The target was an M67 family metallopeptidase from Paenibacillus.

Target sequence: MNDYDHKLFPTSNWVILPSVYLQLEKDSLTRYPQEACGILLGEATAASAVIDDYVPLNNTSSQPEQHFSLEPREWVKYCYHPRLLGLFHSHPTAPPYPSQTDLLQLPLFADLLKLYVIGSCEGKRPGANARPDFTMQGYYIIRDQRGLFALSKAELVQV

Starting binder sequence: GNKKKRRILVKVVEKLARIFAGMDADFSAVLNDEEIVEAAIDKVLDLNPGVDDDDVDEDLLGDQLIEILFEPYDAVKEEKKRRRRR

In silico complex, binder last:
């Protein structure tokens, strides 16, 4: 492996504030069993990013338990926002990995975003009062060897 | 004058059309309808007379245009709801 391969892929540290993590968890559990979705704001450089705010958006999908859609009126407010970092959505009953539908829709967002975060409310829930556990996985938006948009796992550090 | 403001507003429409081309067919149709777009631009110009004495506020013009463009979008969505309920 030569040094060019290392420089071609992002090595950024992505930080998520604990308050944002809690907001993502709360929103996802509140909207369960529908997919939560919204905007991730913050500051980014070529080497790092800090996710410091979350703006929940209405899920306008006709099938909100399996998909999400954004209202154009709401989305347009953020398309040029100088602090726009990424999108979040949750999978109520699936792992925090991109579905085939998520990947097919990725070109709609890819030129505007630096990262994509998927939450999951699936998990073991002991007892009658148990709640879904919340987990999440961050992703860089990259182009694969065919030039198509793809998601590559990113380490999100909670500070 | 109005030529500078109109140029700014046309560029906003062109940019929105690129963003929404594959995202929302109804809003994309609004953005590509020349009569609707020209009417919306004229409305923004009517809201901003005499701005040439100050620096043009491109963000304000863009925000106003976007709000006005959603009026025909809302009308298209309401007509589709009526057709589906029949």
């Amino acid at each position: 492996m030569n040094d060019y391969d290392h420089k071609l892929f992002p090595t950024s540290n992505w930080v998520i504030l604990p308050s944002v993590y809690l907001q993502l968890e709360k929103d996802s559990l509140t909207r369960y069993p529908q997919e939560a979705c919204g905007i991730l704001l913050g500051e980014a450089t070529a080497a790092s990013a800090v996710i410091d705010d979350y703006v929940p958006l209405n899920n306008t999908s006709s099938q909100p338990e399996q998909h999400f859609s954004l209202e154009p009126r709401e989305w347009v407010k953020y398309c040029y926002h100088p602090r726009l970092l990424g999108l979040f959505h949750s999978h109520p009953t699936a792992p925090p990995y991109p579905s085939q539908t998520d990947l097919l829709q990725l070109p709609l967002f890819a030129d505007l975003l630096k990262l994509y975060v998927i939450g999951s409310c699936e998990g073991k829930r002991p007892g009658a009062n148990a709640r879904p556990d919340f987990t999440m996985q961050g992703y860089y938006i990259i182009r694969d060897q065919r030039g198509l948009f793809a998601l590559s796992k990113a380490e999100l550090v909670q500070v | 004058g109005n030529k500078k403001k109109r140029r700014i507003l046309v560029k906003v429409v062109e940019k929105l059309a690129r963003i929404f081309a594959g995202m929302d067919a109804d809003f994309s149709a609004v953005l590509n309808d020349e009569e609707i777009v020209e009417a919306a631009i004229d409305k923004v110009l009517d809201l901003n007379p005499g701005v040439d004495d100050d620096d043009v506020d491109e963000d304000l013009l863009g925000d106003q245009l976007i709000e006005i463009l959603f009026e025909p979008y809302d009308a298209v969505k309401e007509e589709k709801k009526r057709r589906r309920r029949r």

All structures and effects on binding described here were computed, and should be read as plausible estimates rather than measurements.

## Variant 1

The binder carrying Leu16→Glu/Gly22→Val/Tyr73→Phe/Asp74→Asn was predicted to bind more weakly than the incumbent, the best design so far and at this stage the starting one. The variant could not be placed reliably on the target. In the incumbent, binder Asp74 formed a salt bridge with target Arg73, which neutral Asn could not reproduce, and binder Leu16 grazed target Val76 and Tyr80, an unpromising setting for a charge. Either change may have contributed, but neither was tested alone.

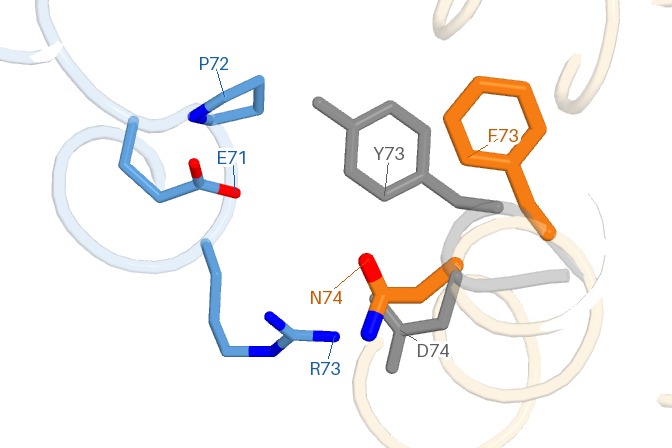
Tyr73→Phe/Asp74→Asn, laid onto the earlier pose near target Glu71, Pro72 and Arg73, with old side chains gray, new ones orange and target residues blue. These views use one predicted model apiece and draw its polar contacts as dashes; some don't hold up in repeat predictions, and the text doesn't count them.

## Variant 2

The Lys15→Glu/Asp24→Leu/Phe70→Tyr/Tyr73→Gln variant was predicted to be detrimental, and its position on the target was uncertain. All the replaced residues had touched the target: Lys15 at Tyr80, Asp24 and Tyr73 at Pro72, and Phe70 at Pro72, Arg73 and Val76. Disturbing both helix 1 and helix 4 of the binder may have removed too much support.

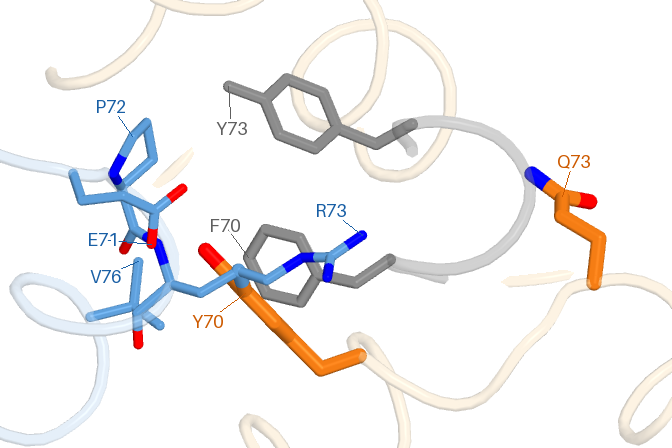
Phe70→Tyr/Tyr73→Gln beside target Glu71, Pro72, Arg73 and Val76.

## Variant 3

According to the prediction, Gly22→Ala/Phe27→Gln made the binder no better or worse at holding the target. Ala22, like the glycine, only brushed target Leu108, while Gln27 gave up the phenylalanine's contact with target Pro72. The binder shifted, bringing its Phe20 against target Arg73 and its Met23 against Pro72, but losing contacts with target Trp75, Cys79 and Phe109. Gains and losses apparently balanced, and the starting design remained the incumbent.

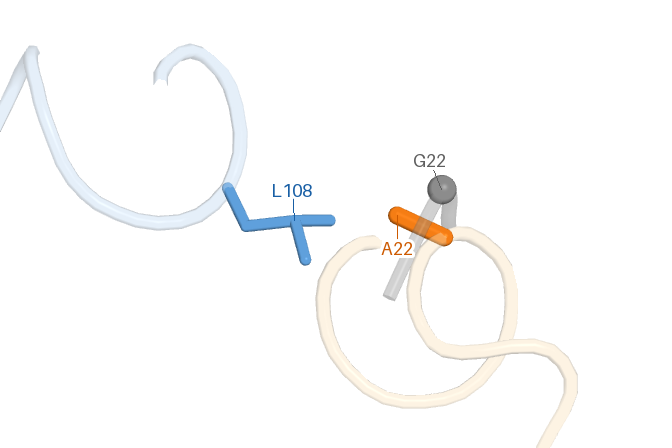
Gly22→Ala beside target Leu108.

## Variant 4

Phe20→Met left the binder's predicted hold on the target tighter than the incumbent's. In helix 1, Phe20 had rested against target Pro72, Trp75 and Val76, whereas Met20 kept only Pro72. The contacts therefore did not explain the gain, although a flexible hydrophobic chain may have been easier to accommodate than a rigid ring. This single mutation was carried forward.

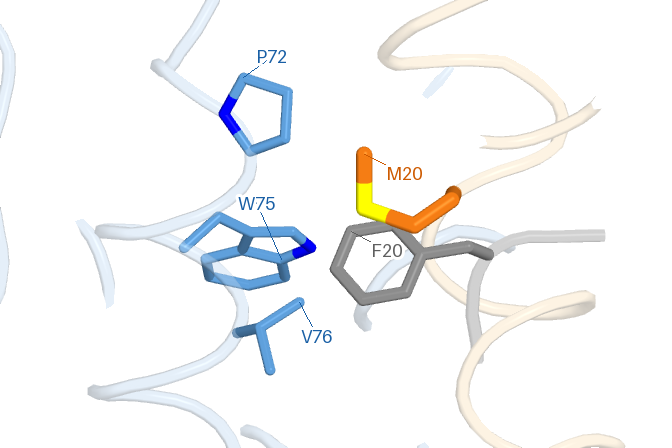
Phe20→Met beside target Pro72, Trp75 and Val76.

## Variant 5

With Val12→Ala/Tyr73→Phe, modelled binding dropped sharply, and no dependable arrangement of the complex emerged. Binder Val12 had only skimmed target Tyr80, and binder Tyr73 had lain against target Pro72. The loss of a little hydrophobic bulk and a hydroxyl group offered no clear explanation for so large an effect.

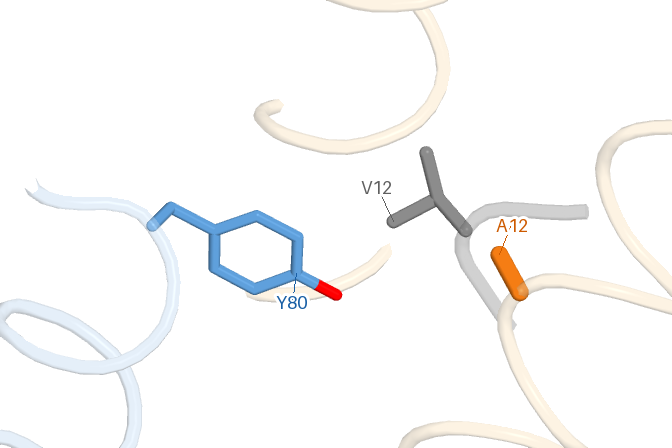
Val12→Ala beside target Tyr80.

## Variant 6

The binder carrying Asp59→Tyr/Phe70→Met was predicted to bind far more strongly than the incumbent. Both positions lay in helix 4. Asp59 had made no persistent contact, but Tyr59 met the ring of target Tyr80. Met70 exchanged target Pro72 for Val76 and Lys77 while keeping Arg73.

Elsewhere, binder Glu58 lay against Tyr80 and formed a hydrogen bond to it, and binder Phe27 reached Val76. Binder Lys15, Leu16 and Ile19, all in helix 1, lost contacts. A better fit of helix 4 along the target probably outweighed those losses, though the mutations could not be credited separately. Both entered the new incumbent.

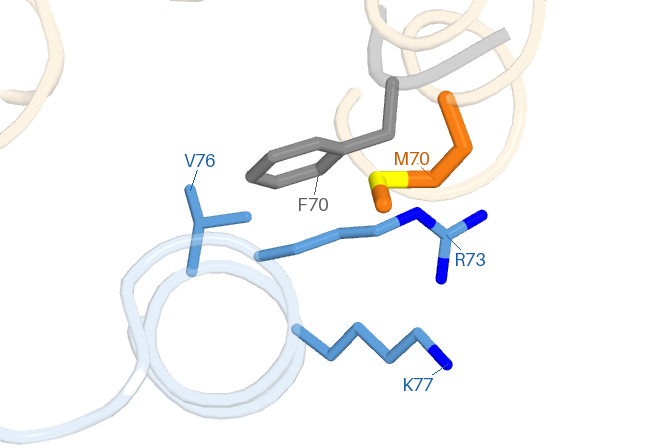
Phe70→Met beside target Arg73, Val76 and Lys77, with the old binder laid onto the new pose.

## Variant 7

The Lys15→Ile/Met20→Gln/Phe27→Tyr/Ile66→Leu variant was predicted to be strongly detrimental, and it could not be positioned with confidence. In the incumbent, binder Met20 and Phe27 both covered target Val76, and binder Ile66 leaned on target Tyr80. Bringing an amide and a hydroxyl toward the nonpolar valine was a plausible cost, though only part of the change.

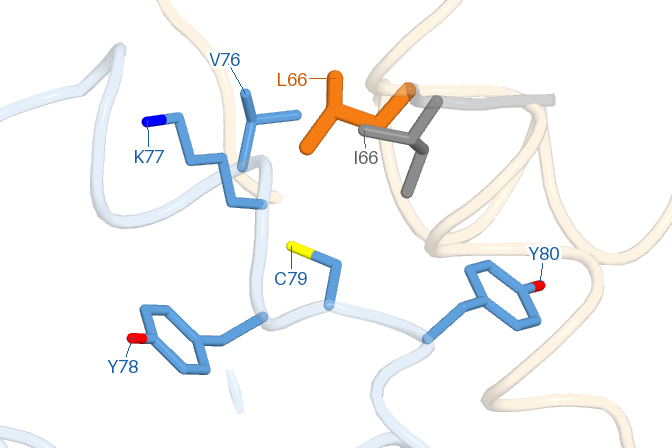
Ile66→Leu, laid onto the earlier pose near target Val76, Lys77, Cys79 and Tyr80.

## Variant 8

According to the prediction, Arg18→Lys/Met20→Val/Glu58→Arg/Ile66→Leu made the binder much worse at holding the target. The shorter Val20 scarcely reached target Val76, and Arg58 lost the glutamate's hydrogen bond and close contact with target Tyr80. Binder Met70 also left Val76, while binder Asp24 approached the like charge of target Glu71. These changes seemingly outweighed the new contacts of binder Leu66 with Val76 and binder Met23 with target Pro72. Position 18 made no lasting contact in either form.

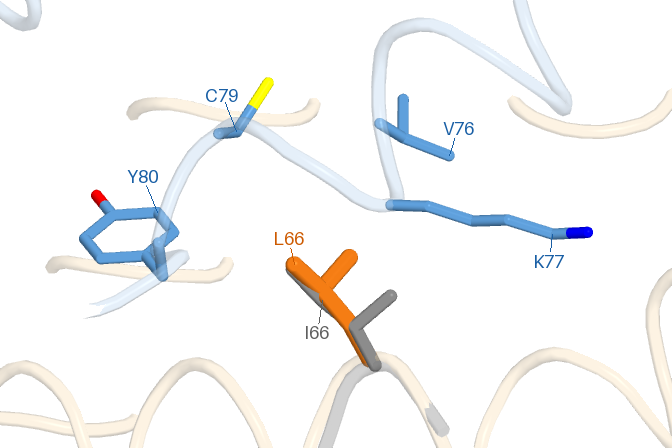
Ile66→Leu beside target Val76, Lys77, Cys79 and Tyr80.

## Variant 9

Val12→Leu/Met23→Phe/Phe27→Leu/Leu60→Ala tightened the binder's predicted hold relative to the incumbent. Met23 had touched target Trp75, but Phe23, in helix 1, spread across target Leu70, Trp75, Leu108 and Phe109, a hydrophobic patch well suited to an aromatic ring. Binder Leu12 and Leu27 preserved the contacts with target Tyr80 and Val76, respectively, and position 60 still had no steady partner.

Binder Leu16, Ile19 and Tyr59 gained contacts with target Val76, Cys79 and His81, respectively, while binder Glu58 released Tyr80 and binder Met70 left Val76. Phe23 was the likeliest contributor, although it was not isolated. The whole set was carried forward.

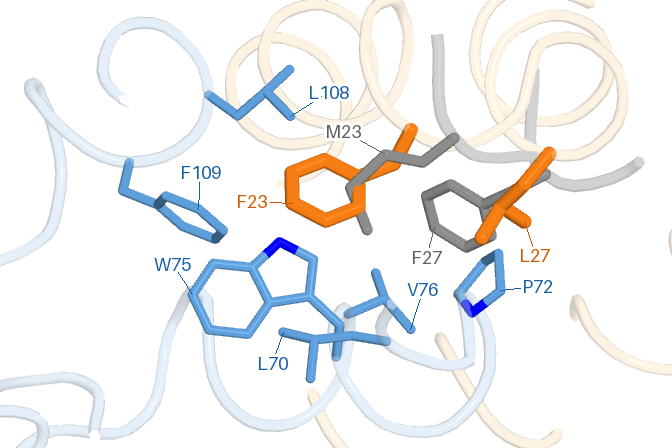
Met23→Phe/Phe27→Leu beside target Leu70, Pro72, Trp75, Val76, Leu108 and Phe109.

## Variant 10

With Lys15→Phe/Asp63→Asn/Ile66→Val/Glu67→Asp, modelled binding rose. Lys15 had only grazed target Cys79 and Leu112, whereas Phe15 settled among target Tyr4, Cys79, Tyr80 and Leu112. Asp63 had hardly engaged Tyr80, but Asn63, whose amide can both donate and accept, formed hydrogen bonds with it, including through backbone, and rested against target Lys77.

The smaller Val66 gave up target Val76 but kept Lys77 and Tyr80, and Asp67 preserved the salt bridge to Lys77. Binder Tyr59 gained a hydrogen bond to the Lys77 backbone, while binder Ile19 and Met20 lost target Cys79 and Trp75, respectively. Enclosing Tyr80 with both nonpolar and polar partners probably helped, and this variant became the incumbent.

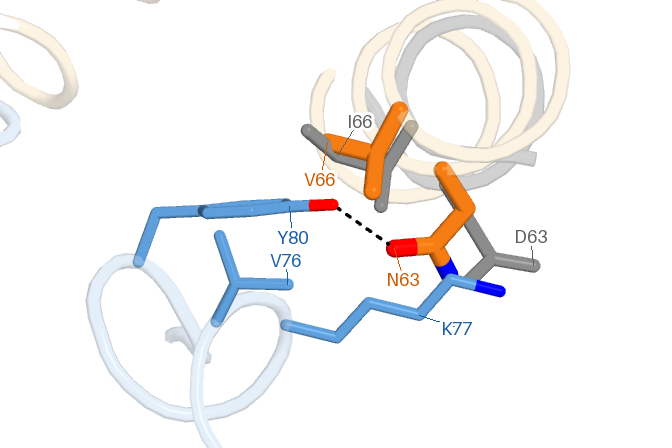
Asp63→Asn/Ile66→Val beside target Val76, Lys77 and Tyr80.

## Variant 11

The binder carrying Phe15→Met/Phe23→Ile was predicted to bind more weakly than the incumbent. Met15 kept target Cys79 and Tyr80 but lost Tyr4 and Leu112, and Ile23 kept target Leu108 but lost Trp75 and Phe109. A salt bridge between binder Arg18 and target Asp111 also disappeared, although binder Ile19 regained Cys79. Hydrophobicity alone seemed insufficient without the breadth of the rings.

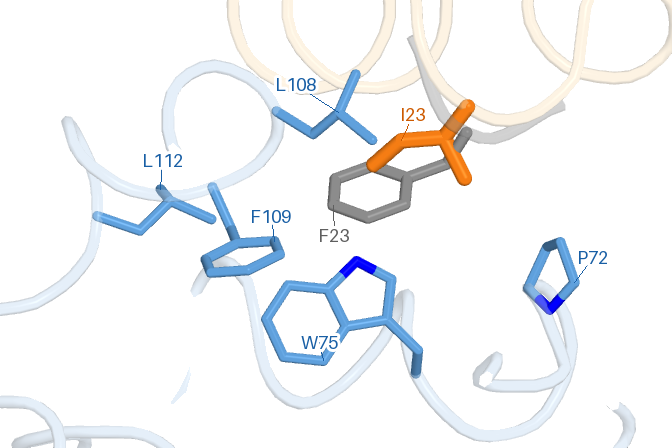
Phe23→Ile beside target Pro72, Trp75, Leu108, Phe109 and Leu112.

## Variant 12

The Leu12→Phe/Asp74→Pro variant was predicted to be severely detrimental. Phe12 touched target Tyr80, as the leucine had, but Pro74 abandoned the salt bridge with target Arg73. Proline also lacks the backbone NH that supports a helix, so it may have distorted helix 4. Consistent with this, binder Tyr59, Gly62 and Asn63 lost interactions with target Lys77 or Tyr80. Small contact gains in helix 1 did not compensate.

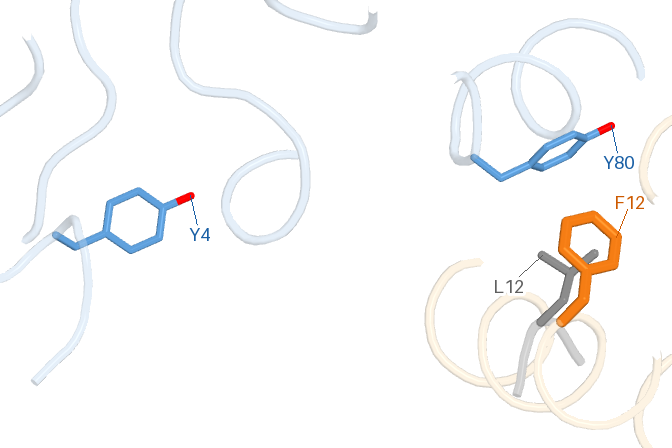
Leu12→Phe beside target Tyr4 and Tyr80.

## Variant 13

According to the prediction, Phe23→Met/Val66→Trp/Asp67→Trp/Asp74→Trp made the binder far worse at holding the target, leaving no trustworthy placement. The mutations removed the acidic partners of target Lys77 and Arg73, as well as the ring that had covered target Trp75, Leu108 and Phe109. Tryptophan was also probably too bulky for the space that binder Val66 had occupied against Lys77 and Tyr80.

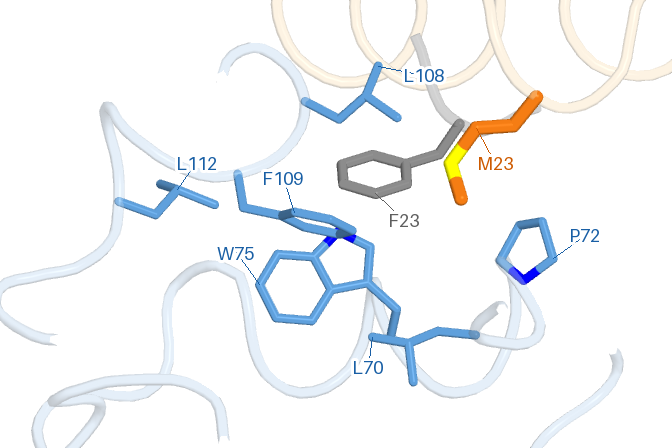
Phe23→Met beside target Leu70, Pro72, Trp75, Leu108, Phe109 and Leu112.

## Variant 14

Leu27→His/Tyr59→His left the predicted hold much looser than the incumbent's, and the geometry of the complex unresolved. Binder Leu27, in helix 2, had provided a nonpolar partner for target Val76. Binder Tyr59 had lain along target Tyr80, His81 and Pro82 while forming a hydrogen bond to the Lys77 backbone. Histidine, more polar than leucine and shorter than tyrosine, may have filled either role poorly.

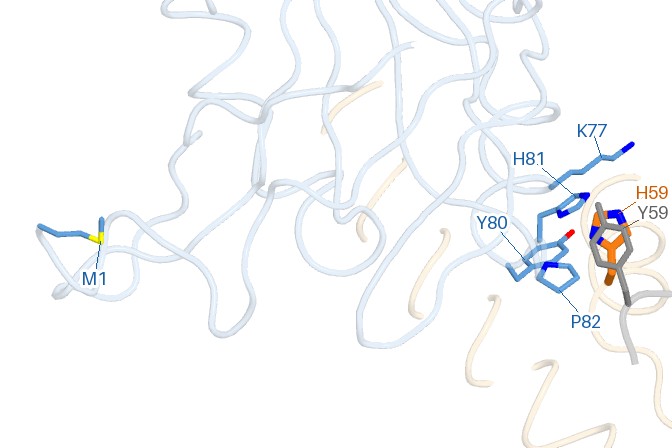
Tyr59→His beside target Met1, Lys77, Tyr80, His81 and Pro82.

## Variant 15

With Leu12→Val/Phe15→Lys/Phe23→Met/Val66→Ile, which restored the starting residues at these positions, modelled binding fell steeply. Val12, Met23 and Ile66 kept their predecessors' target partners, and Ile66 added target Val76. Binder Leu16 and Ile19 also gained target Cys79. Lys15, however, lost target Tyr4 and only skimmed Cys79, Tyr80 and Leu112. That was the clearest loss, suggesting an important role for Phe15, although the other reversions may have contributed.

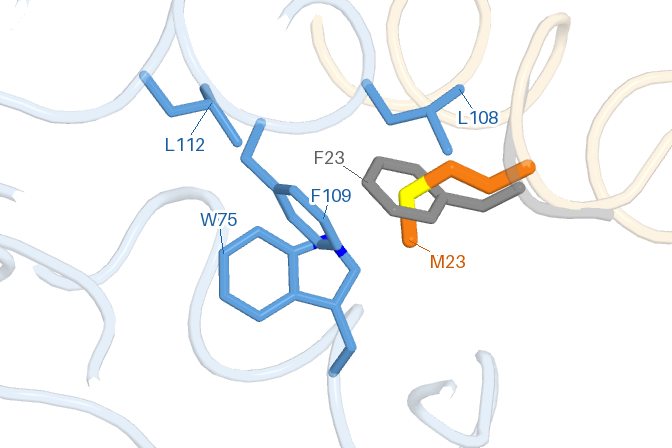
Phe23→Met beside target Trp75, Leu108, Phe109 and Leu112.

## The final design

The best design overall was variant 10, which accumulated the mutations of variants 4, 6, 9 and 10. It was predicted to bind far better than the starting design, with a confidently modelled interface.

Final binder sequence: GNKKKRRILVKLVEFLARIMAGFDADLSAVLNDEEIVEAAIDKVLDLNPGVDDDDVDEYALGNQLVDILMEPYDAVKEEKKRRRRR

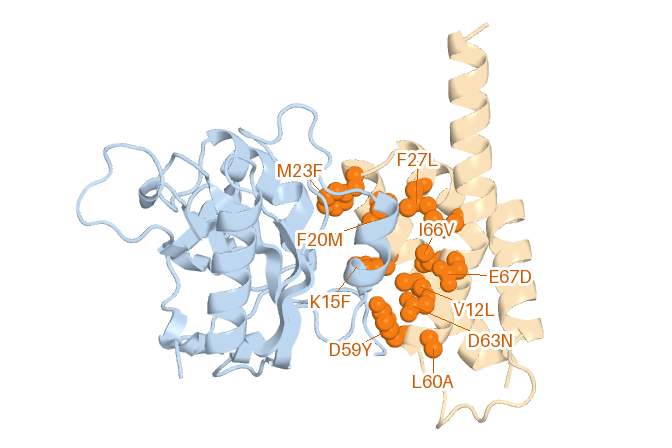
The whole final complex, with the target pale blue, the binder pale orange and side chains that differ from the start shown as orange spheres.

## What the predictions favored

The predictions favored a binder that surrounded target Tyr80. Binder Leu12, Phe15, Leu16 and Val66 supplied nonpolar surface, Gly62 and Asn63 supplied hydrogen bonds, and Tyr59 extended the contact to target His81, Pro82 and the Lys77 backbone.

Aromatic rings were favored at binder position 15, between target Tyr4, Cys79, Tyr80 and Leu112, and at position 23, against target Trp75, Leu108 and Phe109. Target Val76 was served by the aliphatic binder residues Leu16, Met20 and Leu27. Complementary charges completed the interface, with binder Asp67, Asp74 and Arg18 paired with target Lys77, Arg73 and Asp111, respectively, and binder Met70 and Tyr73 lying along Arg73.

Only the preference for Met over Phe at binder position 20 was isolated, and the rest were inferred from combined mutations. With that caution, the predictions argued against giving up the rings at binder positions 15 and 23, shortening Tyr59, removing the acid at 67 or 74, and placing proline or several tryptophans in helix 4.